Designing a minibinder against a DUF262 domain-containing protein

A tyrosine sits in a loop near the end of the target, a DUF262 domain-containing protein, offering a broad ring to lean on and a hydroxyl for hydrogen bonding. It shares the site with other tyrosines and a mix of aliphatic and charged side chains.

Target sequence: MKTNDTPILDLMKDISRGKIQLPDFQRGWVWDDNRIRGLIASITQNFPVGAAMFLEYGNENVRFKYRTIEGAPTTNAKPEYLILDGQQRLTSIYSSLCSPNAVETRTDRGGKIWRFYYIDITKAIDPAVDRVDAIVSVPETKQITSDFGRKIDLDVSTAENEYKNKTVSSKYYLG

The binder has 70 residues in three helices, with the first and third facing the site.

Starting sequence: SNKKERVNMYKDIFSVILKNIATKKGTPKEKKSKEKYVDKKIKEIVDSSKSEDELLKKLFDFKEALEKAN

The predicted pose of the binder on its target:
Amino acid sequence: MKTNDTPILDLMKDISRGKIQLPDFQRGWVWDDNRIRGLIASITQNFPVGAAMFLEYGNENVRFKYRTIEGAPTTNAKPEYLILDGQQRLTSIYSSLCSPNAVETRTDRGGKIWRFYYIDITKAIDPAVDRVDAIVSVPETKQITSDFGRKIDLDVSTAENEYKNKTVSSKYYLG
Amino acid sequence: SNKKERVNMYKDIFSVILKNIATKKGTPKEKKSKEKYVDKKIKEIVDSSKSEDELLKKLFDFKEALEKAN
């Protein structure tokens, strides 16, 4: 059994490579949208993000089927470790910061949504603004609209628009 | 807020982002070299920029160049 003393970047690399996987019977629920925004806010400020617990695979008592974490490349490689605790946290970190895909997450009411996360840099450097308020959740279109879709309130779907809005994807923070 | 403080905060945020883009691959020695290159380039951008808008434009242009190279 292993605690999460390992640097977060090394854990994410191990997830990408298939060295850390999930037991197949566990569904990978990510945190809801607001908790993911809080997670990104904590990581961008180098705050601790919690503990996880791992089981070494290949122990004679470990018989679970395994699968890769959501958003990680598929692989047939045997894991070195399975996640026993902290699975939602690690899935949320990997999905929001490392995977290229939209994050499958949930509203506060539990409805499924798919989101990208961006950091509003001018808010992030403003000491009067809580970091979480600099984290923008956008739909798969990477546009926030109003007036029944007639008005585009924010568009971060291109590099030019990212610059115009002074926003960067959360996925650059860990790679 | 203080202009110097804002510039330093932009440097800090972009230092993290740009180093992560630049060091996705490589040996530890190559990654350390790429981090030094990023630091040098950020310093050049800050020293040559006359305004916050110019600073941000150059930082975003450098980000895009690193993305294309990696």

Every structure and every effect on binding described here is computed rather than measured.

1. Is it true that V16→K costs the binder some of its binding? No, it is predicted to gain binding over the starting design. Position 16, in the binder's first helix, rests against target Y173 as either valine or lysine. The unchanged partner leaves the gain unexplained, although lysine can lay a longer carbon chain along a ring and bring a positive charge near it. This candidate becomes the best design so far.

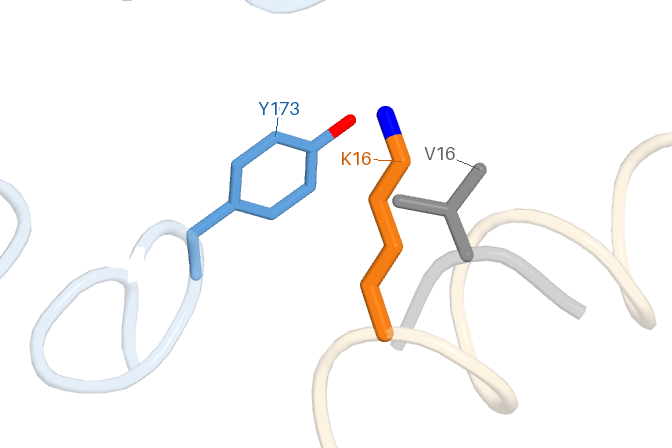
Binder mutation V16→K beside target Y173, with the old side chain in gray, the new one in orange and the target residue in blue. Each close-up shows one of several predicted models, with close polar atoms joined by dashes; the description keeps to bonds found in a majority of the models.

2. How does the M9→Q candidate bind compared with the best design so far? It is predicted to bind about as well. Methionine in the first helix touches target I125, and so does glutamine. Both are long and flexible, which suggests that this contact can be made by a polar side chain of similar reach. The binder keeps M9.

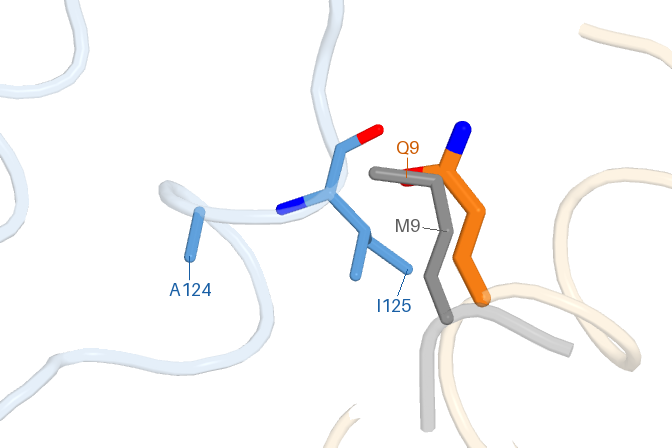
Binder mutation M9→Q with target A124 and I125.

3. Does the candidate with E5→R, K24→L and D53→E lose affinity? No, its predicted affinity rises. In the first helix, E5 has no lasting partner, whereas arginine reaches target P127. In the following loop, K24 only grazes target Y172, while hydrophobic leucine settles against it. In the third helix, D53 hardly reaches target Y163, but glutamate, one carbon longer, hydrogen-bonds to it and forms a salt bridge with target K166. Any of these could help, and none can be credited alone. All three mutations are carried forward.

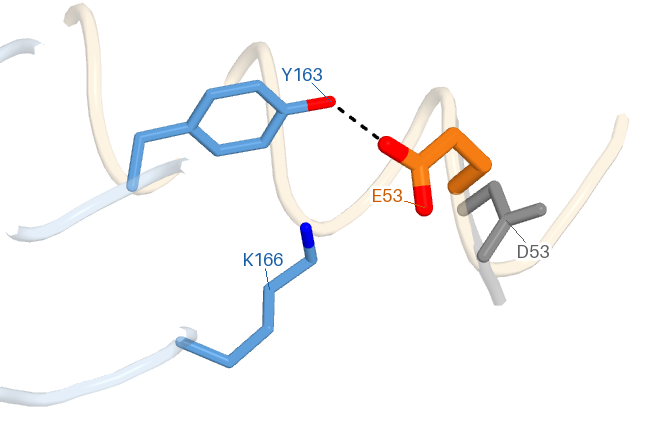
Binder mutation D53→E with target Y163 and K166.

4. Does Y10→P enhance binding? No, it greatly reduces predicted binding. The first-helix tyrosine lies against target I121 and I125, while proline makes no lasting contact. The binder also shifts: its R6 leaves target I125, its N20 and L24 stop packing against target Y172, and its I13 meets target T44, I119 and Y173. Proline lacks the backbone hydrogen that a helix relies on, so a distorted helix is a likely cause. The mutation is dropped.

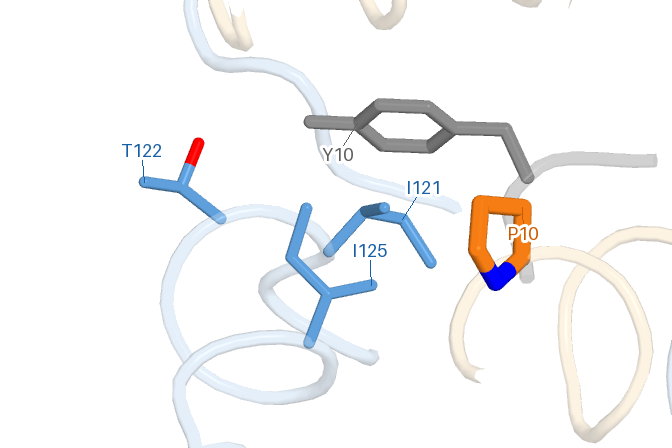
Binder mutation Y10→P with target I121, T122 and I125.

5. Briefly, what do R6→N, M9→R and F60→H together do to binding? They are predicted to impair it severely. In the first helix, positions 6 and 9 still touch target I125, and R9 adds target P127. In the third helix, F60 lies among target E162, Y163, K166, T167 and V168. Histidine stays there and hydrogen-bonds to the backbone of T167, but gives up packing against K166 and T167. Binder R5 also loses target P127, and binder E53 its salt bridge to target K166. A smaller, more polar ring may fill this spot poorly, though the other mutations could share the blame. None is kept.

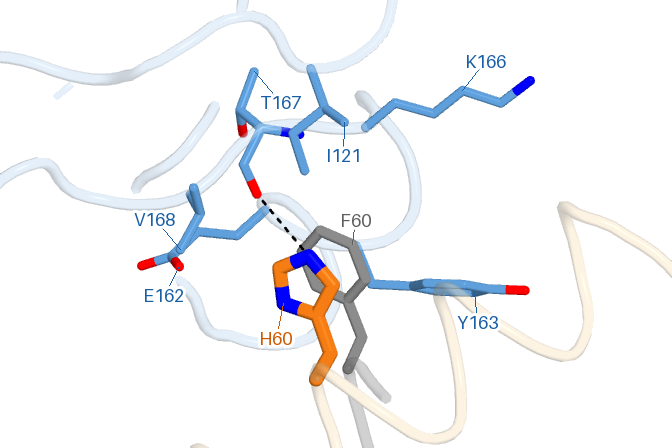
Binder mutation F60→H among target I121, E162, Y163, K166, T167 and V168.

6. What would you expect K63→T to do to complex formation? The complex is predicted to be strongly disfavoured. From the third helix, K63 forms a salt bridge with target E162 and leans on target V168. With threonine, the binder cannot be placed reliably, so its new contacts are unknown. A short, uncharged side chain presumably supplies neither the reach nor the charge. The binder keeps K63.

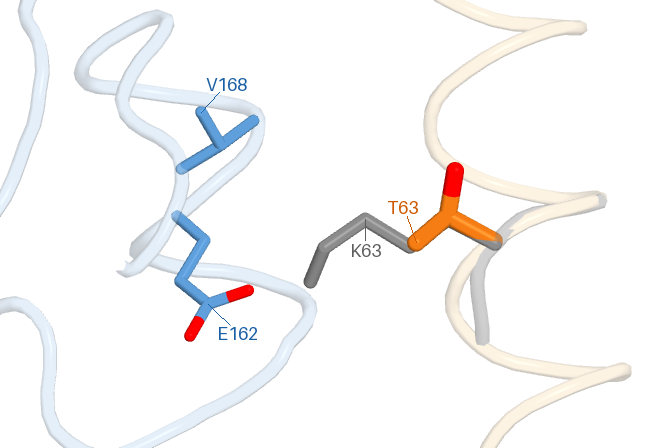
Binder mutation K63→T, overlaid on the earlier design's pose, with target E162 and V168.

7. Is it true that R5→D, M9→V and I17→M cost the binder some of its binding? Yes, the predicted loss is large. All lie in the first helix. Aspartate gives up arginine's contact with target P127, valine keeps methionine's contact with target I125, and M17 touches target V168 and Y173 just as isoleucine does. Binder K16 gains a hydrogen bond to target N46. The lost P127 contact or a poorer fit of the reshaped hydrophobic side chains may be responsible, but the effects cannot be separated. The candidate is set aside.

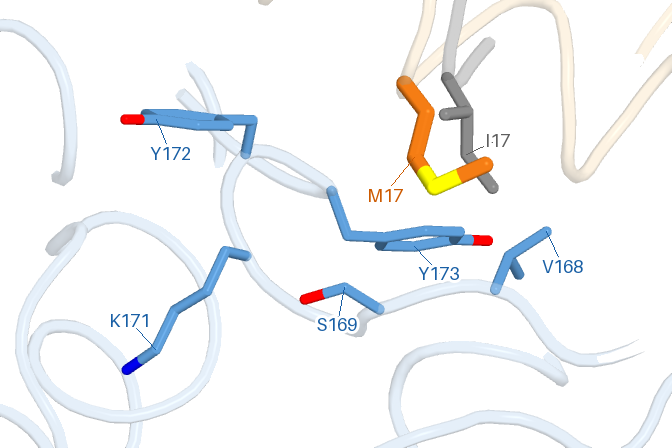
Binder mutation I17→M with target V168, S169, K171, Y172 and Y173.

8. How does the R5→F candidate compare with the best design so far? It is predicted to bind more weakly. Arginine, near the start of the first helix, rests on target P127, whereas phenylalanine only brushes target I125 and P127. Aromatic rings often pair well with proline, but here a flexible chain seems to reach the surface better than a rigid ring. R5 stays in the binder.

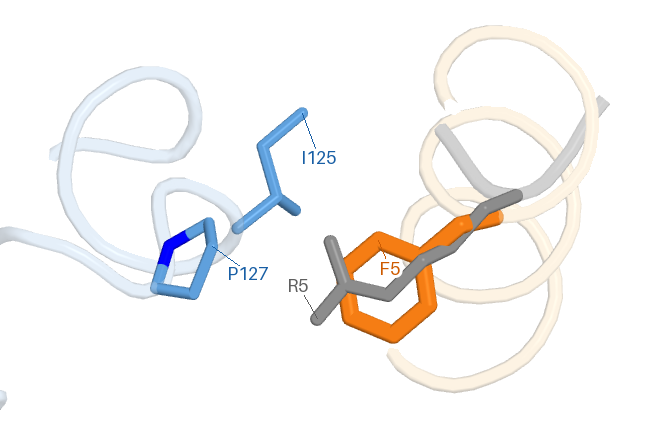
Binder mutation R5→F with target I125 and P127.

9. Does the K16→D candidate lose affinity? Yes, its computed affinity falls sharply. Lysine lies against target Y173, but aspartate merely skims target Y172 and Y173, and binder R5 loses its contact with target P127. Aspartate is short, opposite in charge and less comfortable in a helix. With valine falling between the two, the position appears to reward length, positive charge or both. The binder keeps K16.

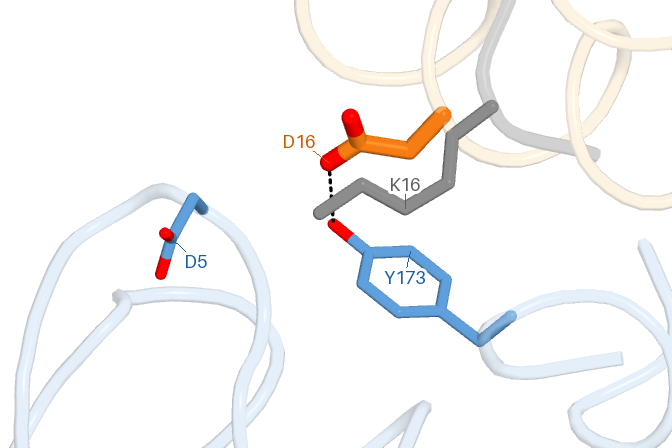
Binder mutation K16→D with target D5 and Y173.

10. Does K63→Q enhance binding? No, predicted binding is greatly reduced. As with threonine, no trustworthy arrangement of the complex emerges to compare with lysine's contacts at target E162 and V168. Glutamine has much of lysine's length and suits a helix, but cannot form a salt bridge. Taken together, the two candidates suggest that the positive charge matters, and K63 stays.

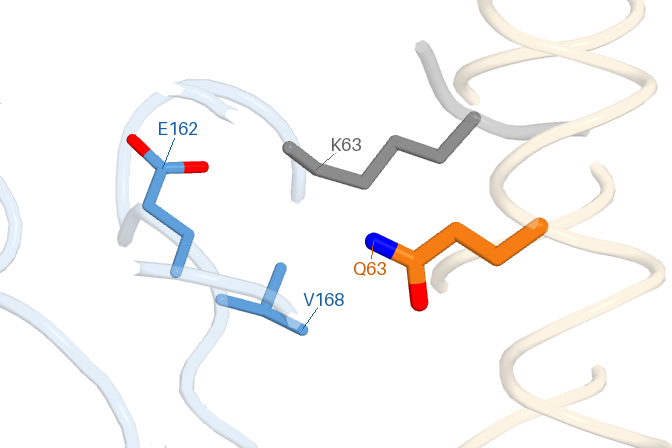
Binder mutation K63→Q with target E162 and V168.

11. In short, what does F60→L do to binding? It is predicted to impair it badly. Phenylalanine spans the target surface from helical E162 and Y163, past K166, to T167 and V168 in a strand. With leucine, the binder's position on the target becomes uncertain. Because this mutation comes alone, it suggests that being hydrophobic is not enough and that the broad, flat ring matters. The binder retains F60.

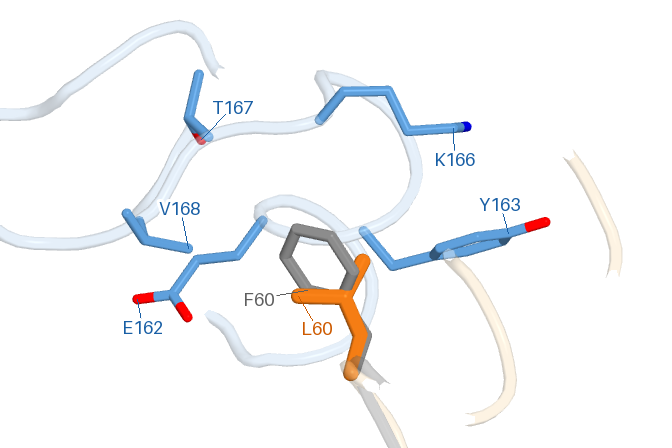
Binder mutation F60→L, overlaid on the earlier design's pose, with target E162, Y163, K166, T167 and V168.

12. How would you expect L56→E to affect complex formation? The complex is predicted to be much less favoured. Leucine in the third helix rests against target K166. Glutamate keeps that contact and adds a salt bridge, while binder K16 gains a hydrogen bond to target N46. However, binder E53 loses its bonds to target Y163 and K166, and binder L24 leaves target Y172. The new glutamate may compete with E53 for the same lysine, displacing a better arrangement. L56 is retained.

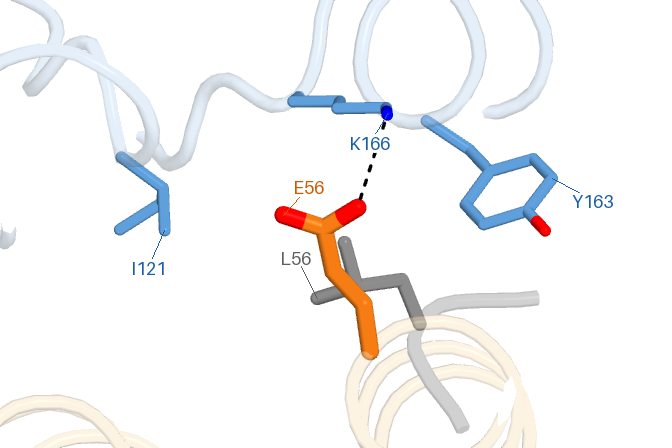
Binder mutation L56→E with target I121, Y163 and K166.

13. Is it true that Y10→I costs the binder some of its binding? No, predicted binding improves. Tyrosine touches target I121 and I125, whereas isoleucine touches only I125, and binder F14 loses its contact with target V168. The contacts therefore do not explain the gain. A compact aliphatic side chain may simply fit better beside I125 while, unlike proline, preserving the first helix. This candidate becomes the best design so far.

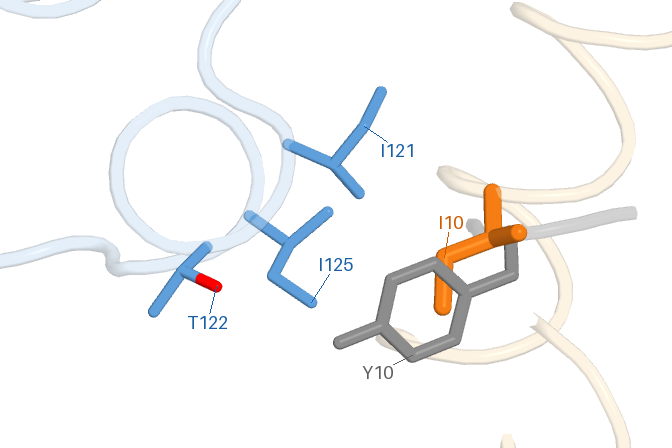
Binder mutation Y10→I with target I121, T122 and I125.

14. How does the K36→E candidate bind compared with the best design so far? Its modelled binding is about the same. Position 36 is in the binder's second helix, where neither lysine nor glutamate keeps hold of the target. That is probably why reversing the charge matters so little. The mutation is not carried forward.

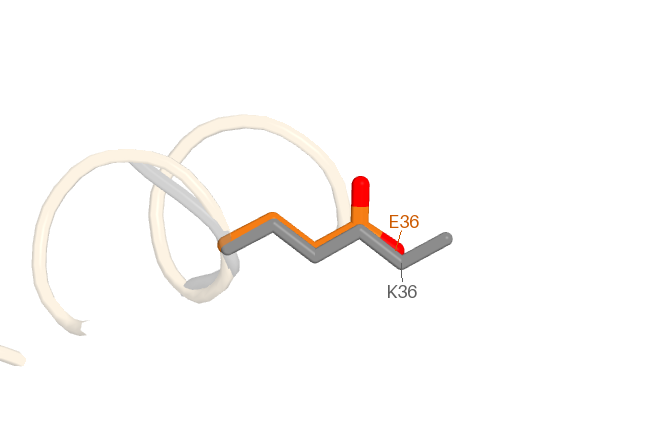
Binder mutation K36→E, with no target residue near enough to be drawn.

15. Does the candidate with N8→K, P28→E and S48→T lose affinity? No, predicted affinity is roughly preserved. Position 8 in the first helix and position 48 in the second have no lasting target contact before or after. P28, also in the second helix, has none either, and glutamate there only grazes target R17. These positions appear peripheral to the interface, and none of the mutations is kept.

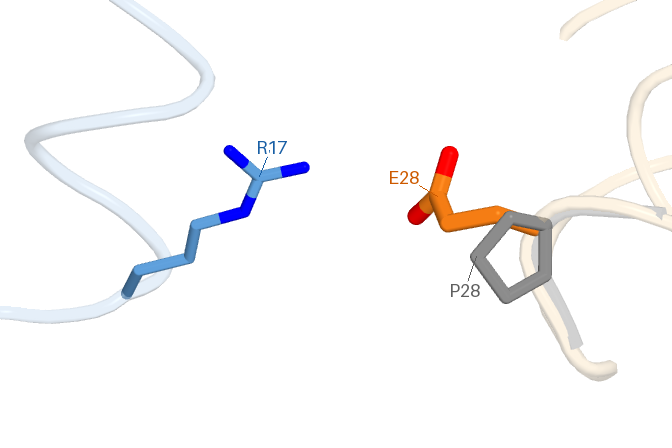
Binder mutation P28→E with target R17.

The best design overall is candidate 13, which carries E5→R, Y10→I, V16→K, K24→L and D53→E. It is predicted to bind far better than the starting design, and its interface is modelled with confidence.

Final sequence: SNKKRRVNMIKDIFSKILKNIATLKGTPKEKKSKEKYVDKKIKEIVDSSKSEEELLKKLFDFKEALEKAN

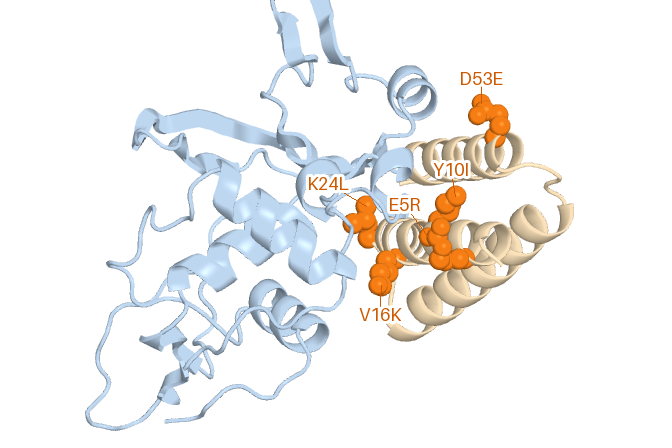
The whole final complex, with the target in pale blue, the binder in pale orange and the side chains that differ from the start as orange spheres.

On the binder's third helix, the predictions favour a broad, nonpolar ring at position 60, set among target E162, Y163 and K166 to V168, and a long, positive side chain at 63 to pair with target E162. They prefer leucine to glutamate at 56, against target K166. Glutamate at 53 reaches target Y163 and K166, although its benefit is seen only together with other mutations.

Along the first helix and the loop after it, the predictions favour arginine at 5 near target P127, isoleucine at 10 against target I125, and lysine at 16 against target Y173. Hydrophobic binder residues fill out this face, with I13 and F14 on target I121, I17 on target V168 and Y173, and I21 and L24 on target Y172, whose backbone hydrogen-bonds to binder N20. Their individual contributions remain untested. Binder position 9 accepts glutamine, and positions 8, 28, 36 and 48 tolerate the mutations tried.

The predictions argue against giving the binder proline at 10, aspartate at 16, phenylalanine at 5, leucine at 60 or an uncharged side chain at 63. They also disfavour glutamate at 56, where a new salt bridge comes at the expense of contacts the binder already makes.